Side-chain swaps in a nanobody against CheW

The surface covered by this nanobody on CheW, a chemotaxis protein from Bacillales, consisted mostly of beta strands, bordered by loops and a little helix. It mixed hydrophobic isoleucines and valines with acidic and basic side chains.

Target sequence: MGSKDEQYVVFAINQNLYAISIHDVSEIIRMQTVKWVPNSREEFLGVIHLREHIIPIISLHRIFSEDEKTIDSKTRMIVLQTNGQEFGFVVDEVDHVMFLSEKHISPAPHLSQSEWITGVYHHNEKTIALLNLQTLLQQVDVQKALA

Starting nanobody: QVQLVESGGGLVQPGGSLRLSCAASGFEFILTAMNWVRQPPGKGLEWVSGISGIRGRTTYADSVEGRFTIIRDNDKKMVYLQMTSLKTEDTAVYYCAKDKYYSTSGYRSLSDLESEGQGTQVTVSS

All structures and outcomes here were computed predictions, not measurements. Every swap was made in the binder, and numbering runs sequentially along each chain, without an antibody scheme.

Step 1. I30→Y + Y102→R replaced an isoleucine resting on target I22 and V97 and a tyrosine whose backbone hydrogen-bonded to target R76. The variant lost a great deal of predicted affinity and was dropped. It could not be placed reliably on the target, so the cause stayed open, though extra bulk or a positive charge near R76 could have contributed.

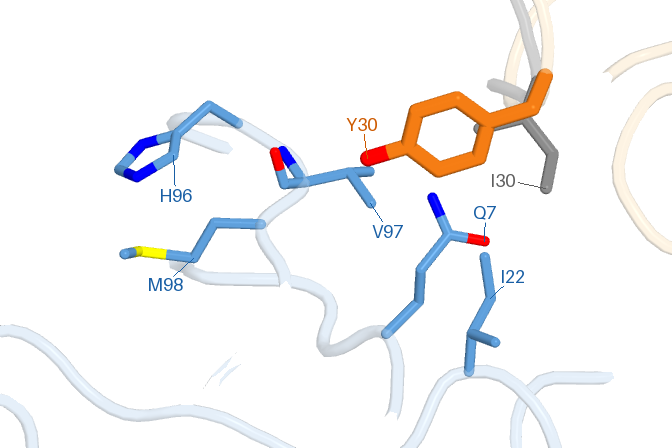
I30→Y laid onto the earlier pose, with the old side chain gray, the new one orange, and target residues including I22 and V97 blue. These views use one predicted model apiece and draw its polar contacts as dashes; the text goes by what most predictions agree on, which may be fewer bonds.

Step 2. Y102→W + T104→V changed the same tyrosine and a threonine that lay against target I28, bonding to its backbone through both main chain and side chain. When evaluated, the pair badly hurt predicted binding. No trustworthy pose emerged. Valine lacks threonine's hydroxyl, a plausible cost, but the larger tryptophan could also have mattered.

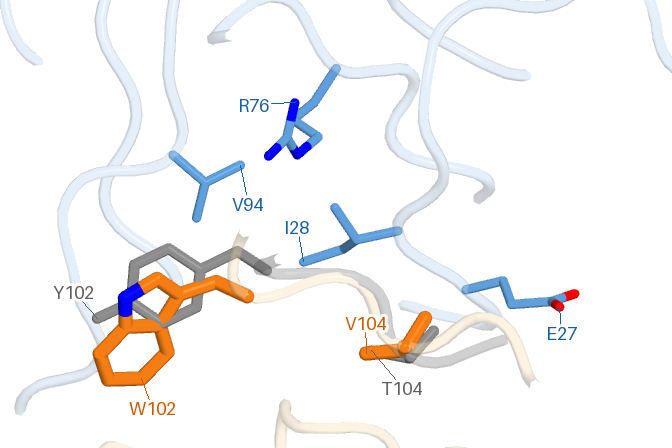
Y102→W + T104→V beside target E27, I28, R76 and V94.

Step 3. I54→V + T104→H shortened an isoleucine touching target I22 and V25 and replaced the threonine bonded to target I28. Modelled binding deteriorated sharply, leaving the start as the running best. The pose was again uncertain; a histidine ring may not have fitted so close to the target strand.

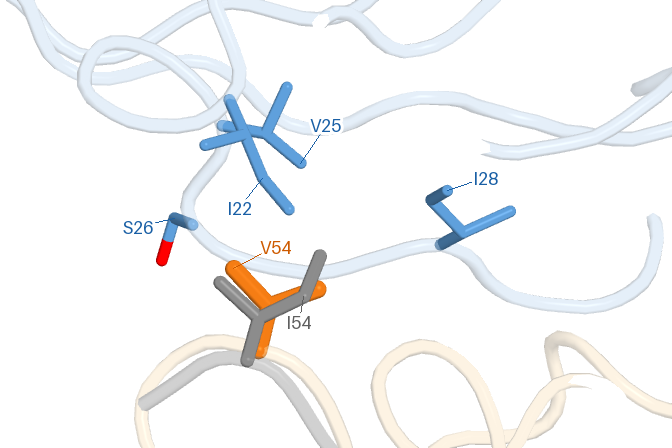
I54→V beside target I22, V25, S26 and I28.

Step 4. S105→E replaced a serine hydrogen-bonded to target E27. Predicted binding went up, and the variant became the running best. The glutamate lay against target I29 and R30, bonded to the R30 backbone and formed a salt bridge with its side chain. Greater reach and a complementary charge probably explained the gain.

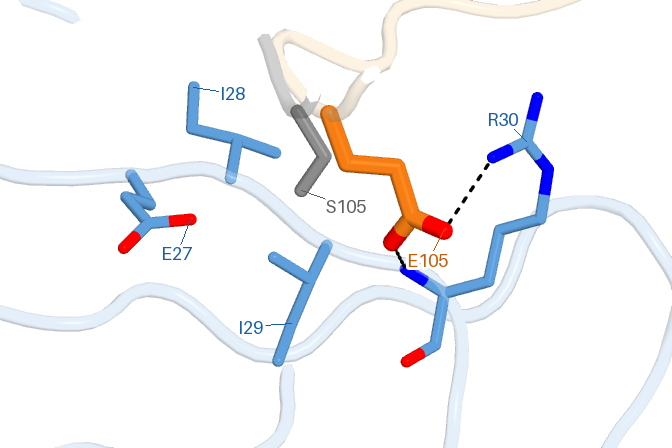
S105→E beside target E27, I28, I29 and R30.

Step 5. L31→G + D112→T removed a leucine touching target V97 and an aspartate salt-bridged to target R30. The pair weakened the predicted interaction and was discarded. The binder shifted pose, with G31 making no lasting contact and T112 meeting target R51. Lost hydrophobic packing, lost charge pairing or both could have been responsible.

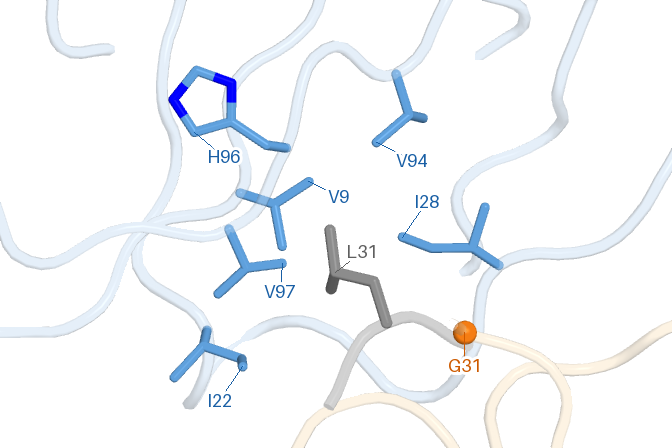
L31→G beside target V9, I22, I28 and V97.

Step 6. L31→I + R57→Y changed that same leucine and an arginine lying near the like charge of target R51. This variant gained predicted affinity, and both swaps were carried forward. Binder I31 touched target I28 as well as V97, Y57 rested on target R51, and binder S103 gained a bond to the I28 backbone, although E105 stopped packing against target R30. Better hydrophobic fit and relief of repulsion were both plausible reasons.

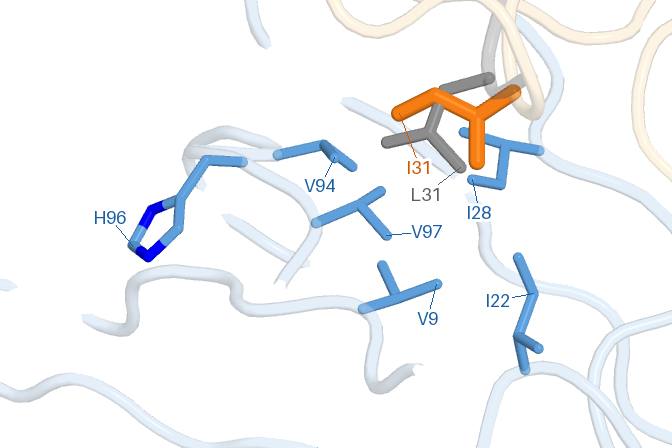
L31→I beside target V9, I22, I28 and V97.

Step 7. E28→L replaced a glutamate that lay against target H96 and V97 and bonded to the V97 backbone. On evaluation, the swap greatly hurt computed binding and was rejected. Leucine only grazed V97, and contacts with target I22 and K74 were lost elsewhere. The position apparently needed a polar tip to engage the target backbone.

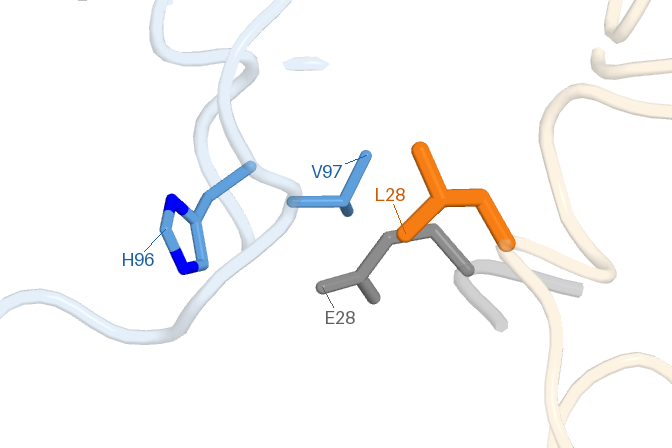
E28→L beside target H96 and V97.

Step 8. I31→L + E105→S restored two starting residues, replacing the isoleucine on target I28 and V97 and the glutamate on target I29 and the R30 backbone. Predicted binding fell far below the running best. Leucine touched target H96 and V97, while serine found no steady partner. Given step 4, losing the glutamate probably accounted for at least part of the fall.

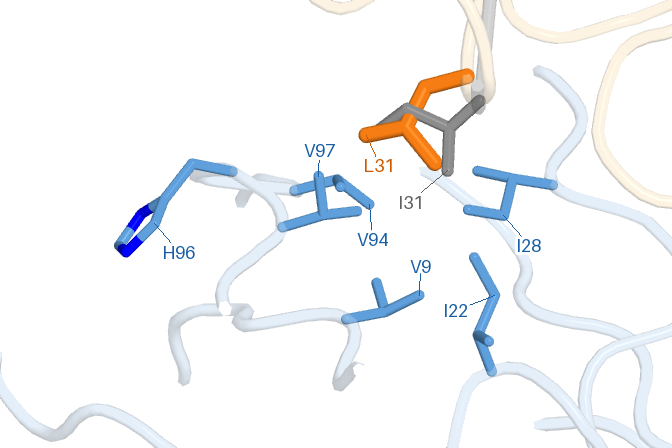
I31→L beside target I28, H96 and V97.

Step 9. R55→N + Y57→N replaced residues resting on target S26 and R51, respectively. Predicted binding was about flat, and the running best stood. Binder N55 bonded to the S26 backbone, while N57 made no consistent contact. The new bond may have offset the lost packing, or both positions may simply have been tolerant.

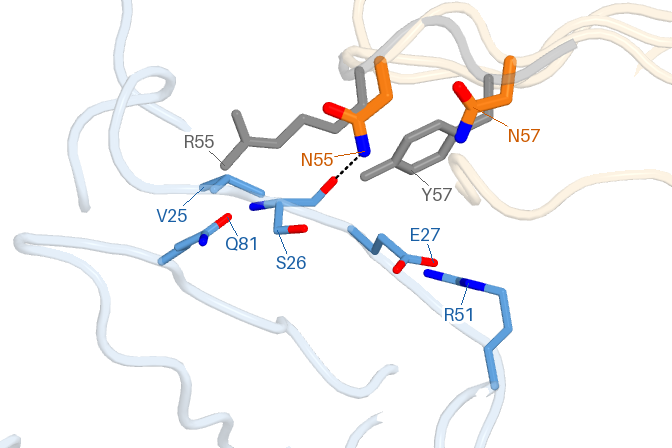
R55→N + Y57→N beside target S26, E27 and R51.

Step 10. Y57→R + E105→S reverted the tyrosine on target R51 and the glutamate bonded to the target R30 backbone. Together they greatly weakened the modelled interaction and were not kept. The arginine formed a salt bridge with target E27 but again sat near positive R51, and serine merely brushed the target. That bridge apparently could not repay the repulsion and the missing glutamate contacts.

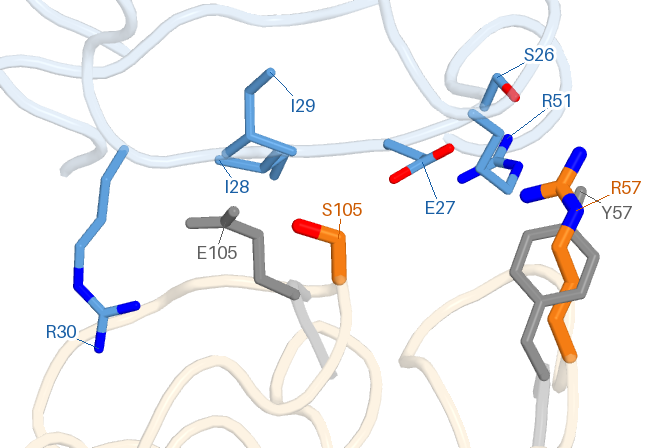
Y57→R + E105→S beside target E27, I29, R30 and R51.

Step 11. R55→Y + G106→P changed the arginine on target S26 and a glycine with no steady target contact. The variant gained predicted affinity and became the running best. Tyrosine both leaned on S26 and hydrogen-bonded to it, proline made no lasting contact, and binder I54 lost touch with target I22. The gain could have come from the new bond, a stiffer loop or both.

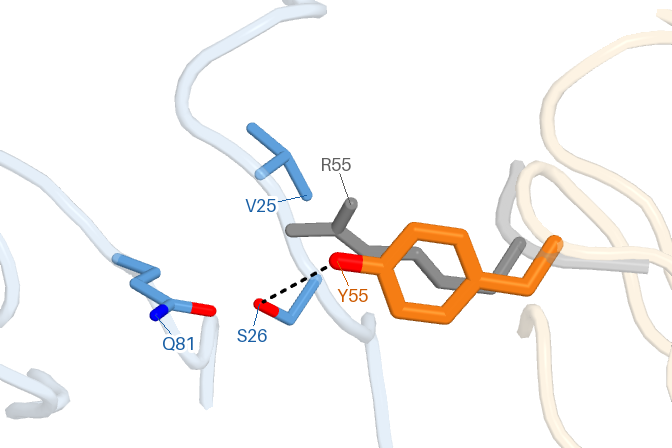
R55→Y beside target V25, S26 and Q81.

Step 12. Y101→F + Y102→L replaced one tyrosine lying on target S73 and K74 and another on target V94 and D95. The pair severely hurt predicted binding and was dropped. Phenylalanine only skimmed target S73 and R76; leucine kept V94 and the backbone bond to R76 but lost D95. The hydroxyl at 101, the ring at 102 or both may have suited these partly polar patches.

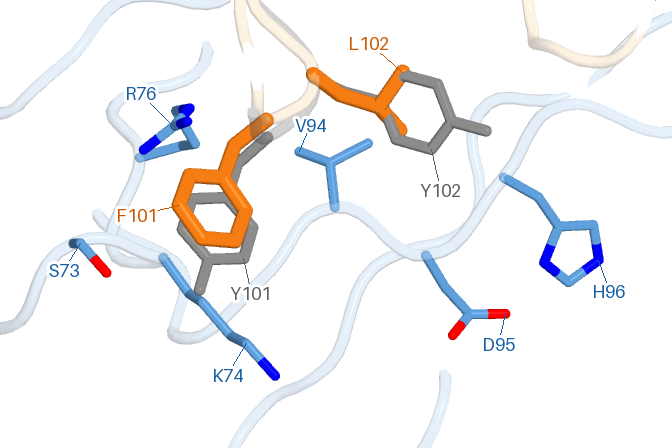
Y101→F + Y102→L beside target S73, K74, R76, V94 and D95.

Step 13. S103→W replaced the serine bonded to the target I28 backbone. Computed binding deteriorated steeply versus the running best, which stayed in place. Tryptophan lay on target R30, but the I28 bond vanished, as did the salt bridge from binder D99 to R30 and the packing of binder Y101. The large ring probably displaced its neighbours.

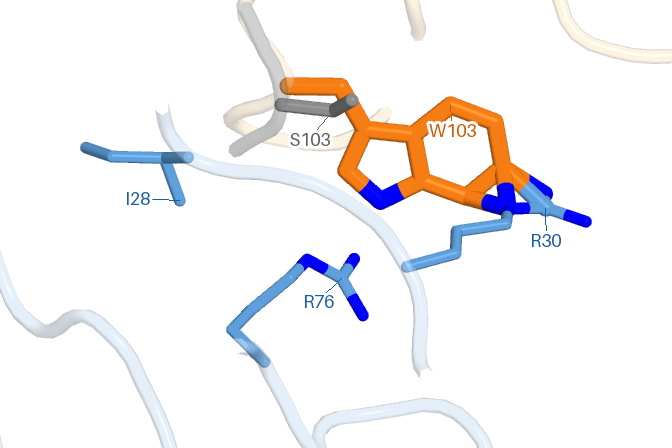
S103→W beside target I28, R30 and R76.

Step 14. E28→W exchanged the glutamate on target H96 and V97 for an aromatic residue. Predicted binding went far down, and the swap was rejected. Tryptophan still covered both residues but made no bond to the V97 backbone. Together with step 7, this suggested that packing could not substitute for glutamate's hydrogen bond or charge.

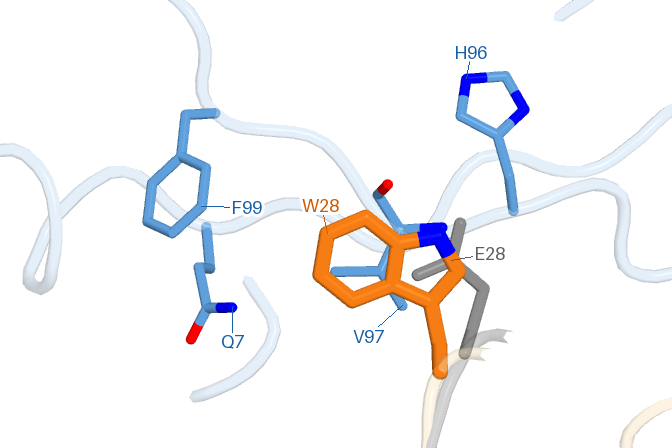
E28→W beside target Q7, H96, V97 and F99.

Step 15. Y102→I + R108→S changed the tyrosine on target V94 and D95 and an arginine pressed against the like charge of target R30. The pair weakened the predicted interaction and was set aside. Isoleucine kept the backbone bond to target R76 but traded D95 for H96, serine bonded to R30, and binder I30 and I31 repacked. Any relief of repulsion seemed outweighed by the altered packing.

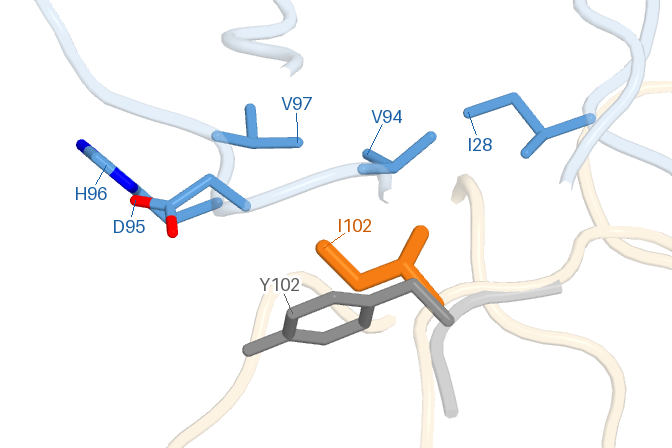
Y102→I beside target V94, D95 and H96.

Step 16. T104→L + D112→F replaced the threonine bonded to target I28 and the aspartate paired with target R30. The variant suffered a large loss of predicted affinity and was discarded. With no dependable pose, there were no contacts to explain it, although both swaps removed polar groups that had partners.

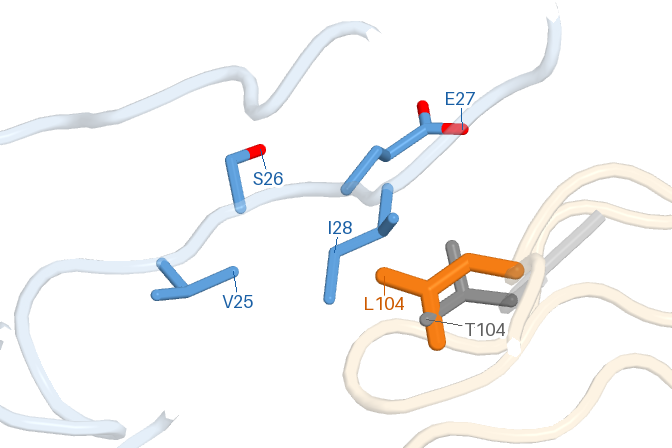
T104→L beside target V25, S26, E27 and I28.

Step 17. Y101→A + T104→V changed the tyrosine on target S73 and K74 and the threonine on target E27 and I28. Evaluation showed that they greatly hurt modelled binding, so neither was kept. Alanine scarcely reached the target. Valine retained the main-chain bond to I28 but not the side-chain one, and binder E28 and S103 also lost hydrogen bonds. Either swap could have loosened this network.

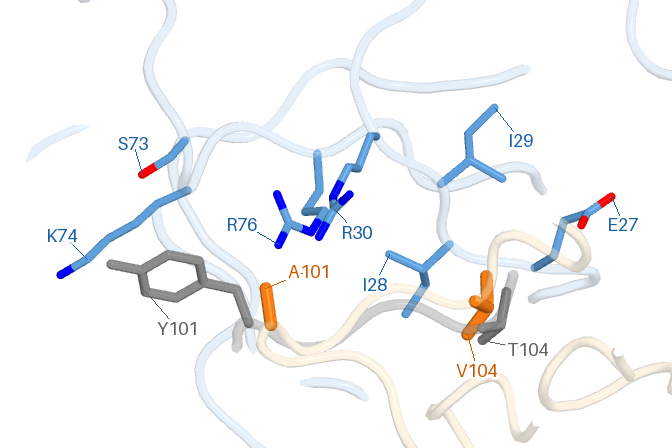
Y101→A + T104→V beside target E27, I28, S73 and K74.

Step 18. E105→S + P106→G reverted the glutamate on target I29 and the R30 backbone, along with a proline lacking steady contacts. Predicted binding dropped far below the running best. Serine only brushed the target from E27 to R30, and glycine had no regular partner. The lost glutamate contacts likely mattered, perhaps compounded by a more flexible loop.

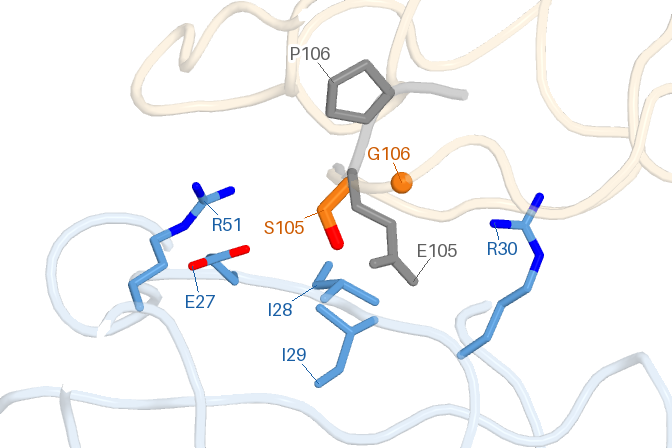
E105→S + P106→G beside target E27, I29, R30 and R51.

The best design overall came from step 11. It carried L31→I + R55→Y + R57→Y + S105→E + G106→P, had a confidently modelled interface and was predicted to bind far better than the start.

Final nanobody: QVQLVESGGGLVQPGGSLRLSCAASGFEFIITAMNWVRQPPGKGLEWVSGISGIYGYTTYADSVEGRFTIIRDNDKKMVYLQMTSLKTEDTAVYYCAKDKYYSTEPYRSLSDLESEGQGTQVTVSS

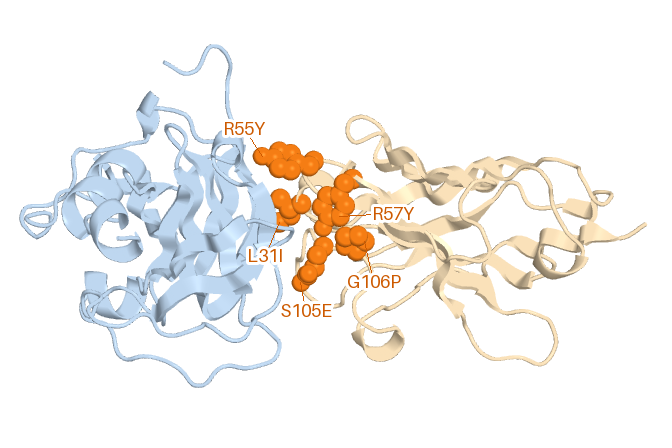
The whole final complex, with the target pale blue, the binder pale orange and side chains differing from the start as orange spheres.

The predictions favored a binder that hydrogen-bonded to CheW's exposed backbone. Small hydroxyl residues at binder 103 and 104 engaged target I28, while glutamates at binder 28 and 105 reached target V97 and R30, respectively. Single swaps supported positions 28, 103 and 105; the case for T104 rested on paired swaps.

Around those bonds, and again on paired evidence, the predictions favored isoleucines at binder 30 and 31 against the hydrophobic patch, tyrosines at 101 and 102, and an aspartate at 112 that joined binder D99 at target R30. Binder 55 and 57 seemed more tolerant, with the best design carrying tyrosines there and proline at 106. The changes to avoid were trading backbone-bonding polar groups for hydrophobic ones, adding bulk at 103 or 104, and shortening 105 to serine.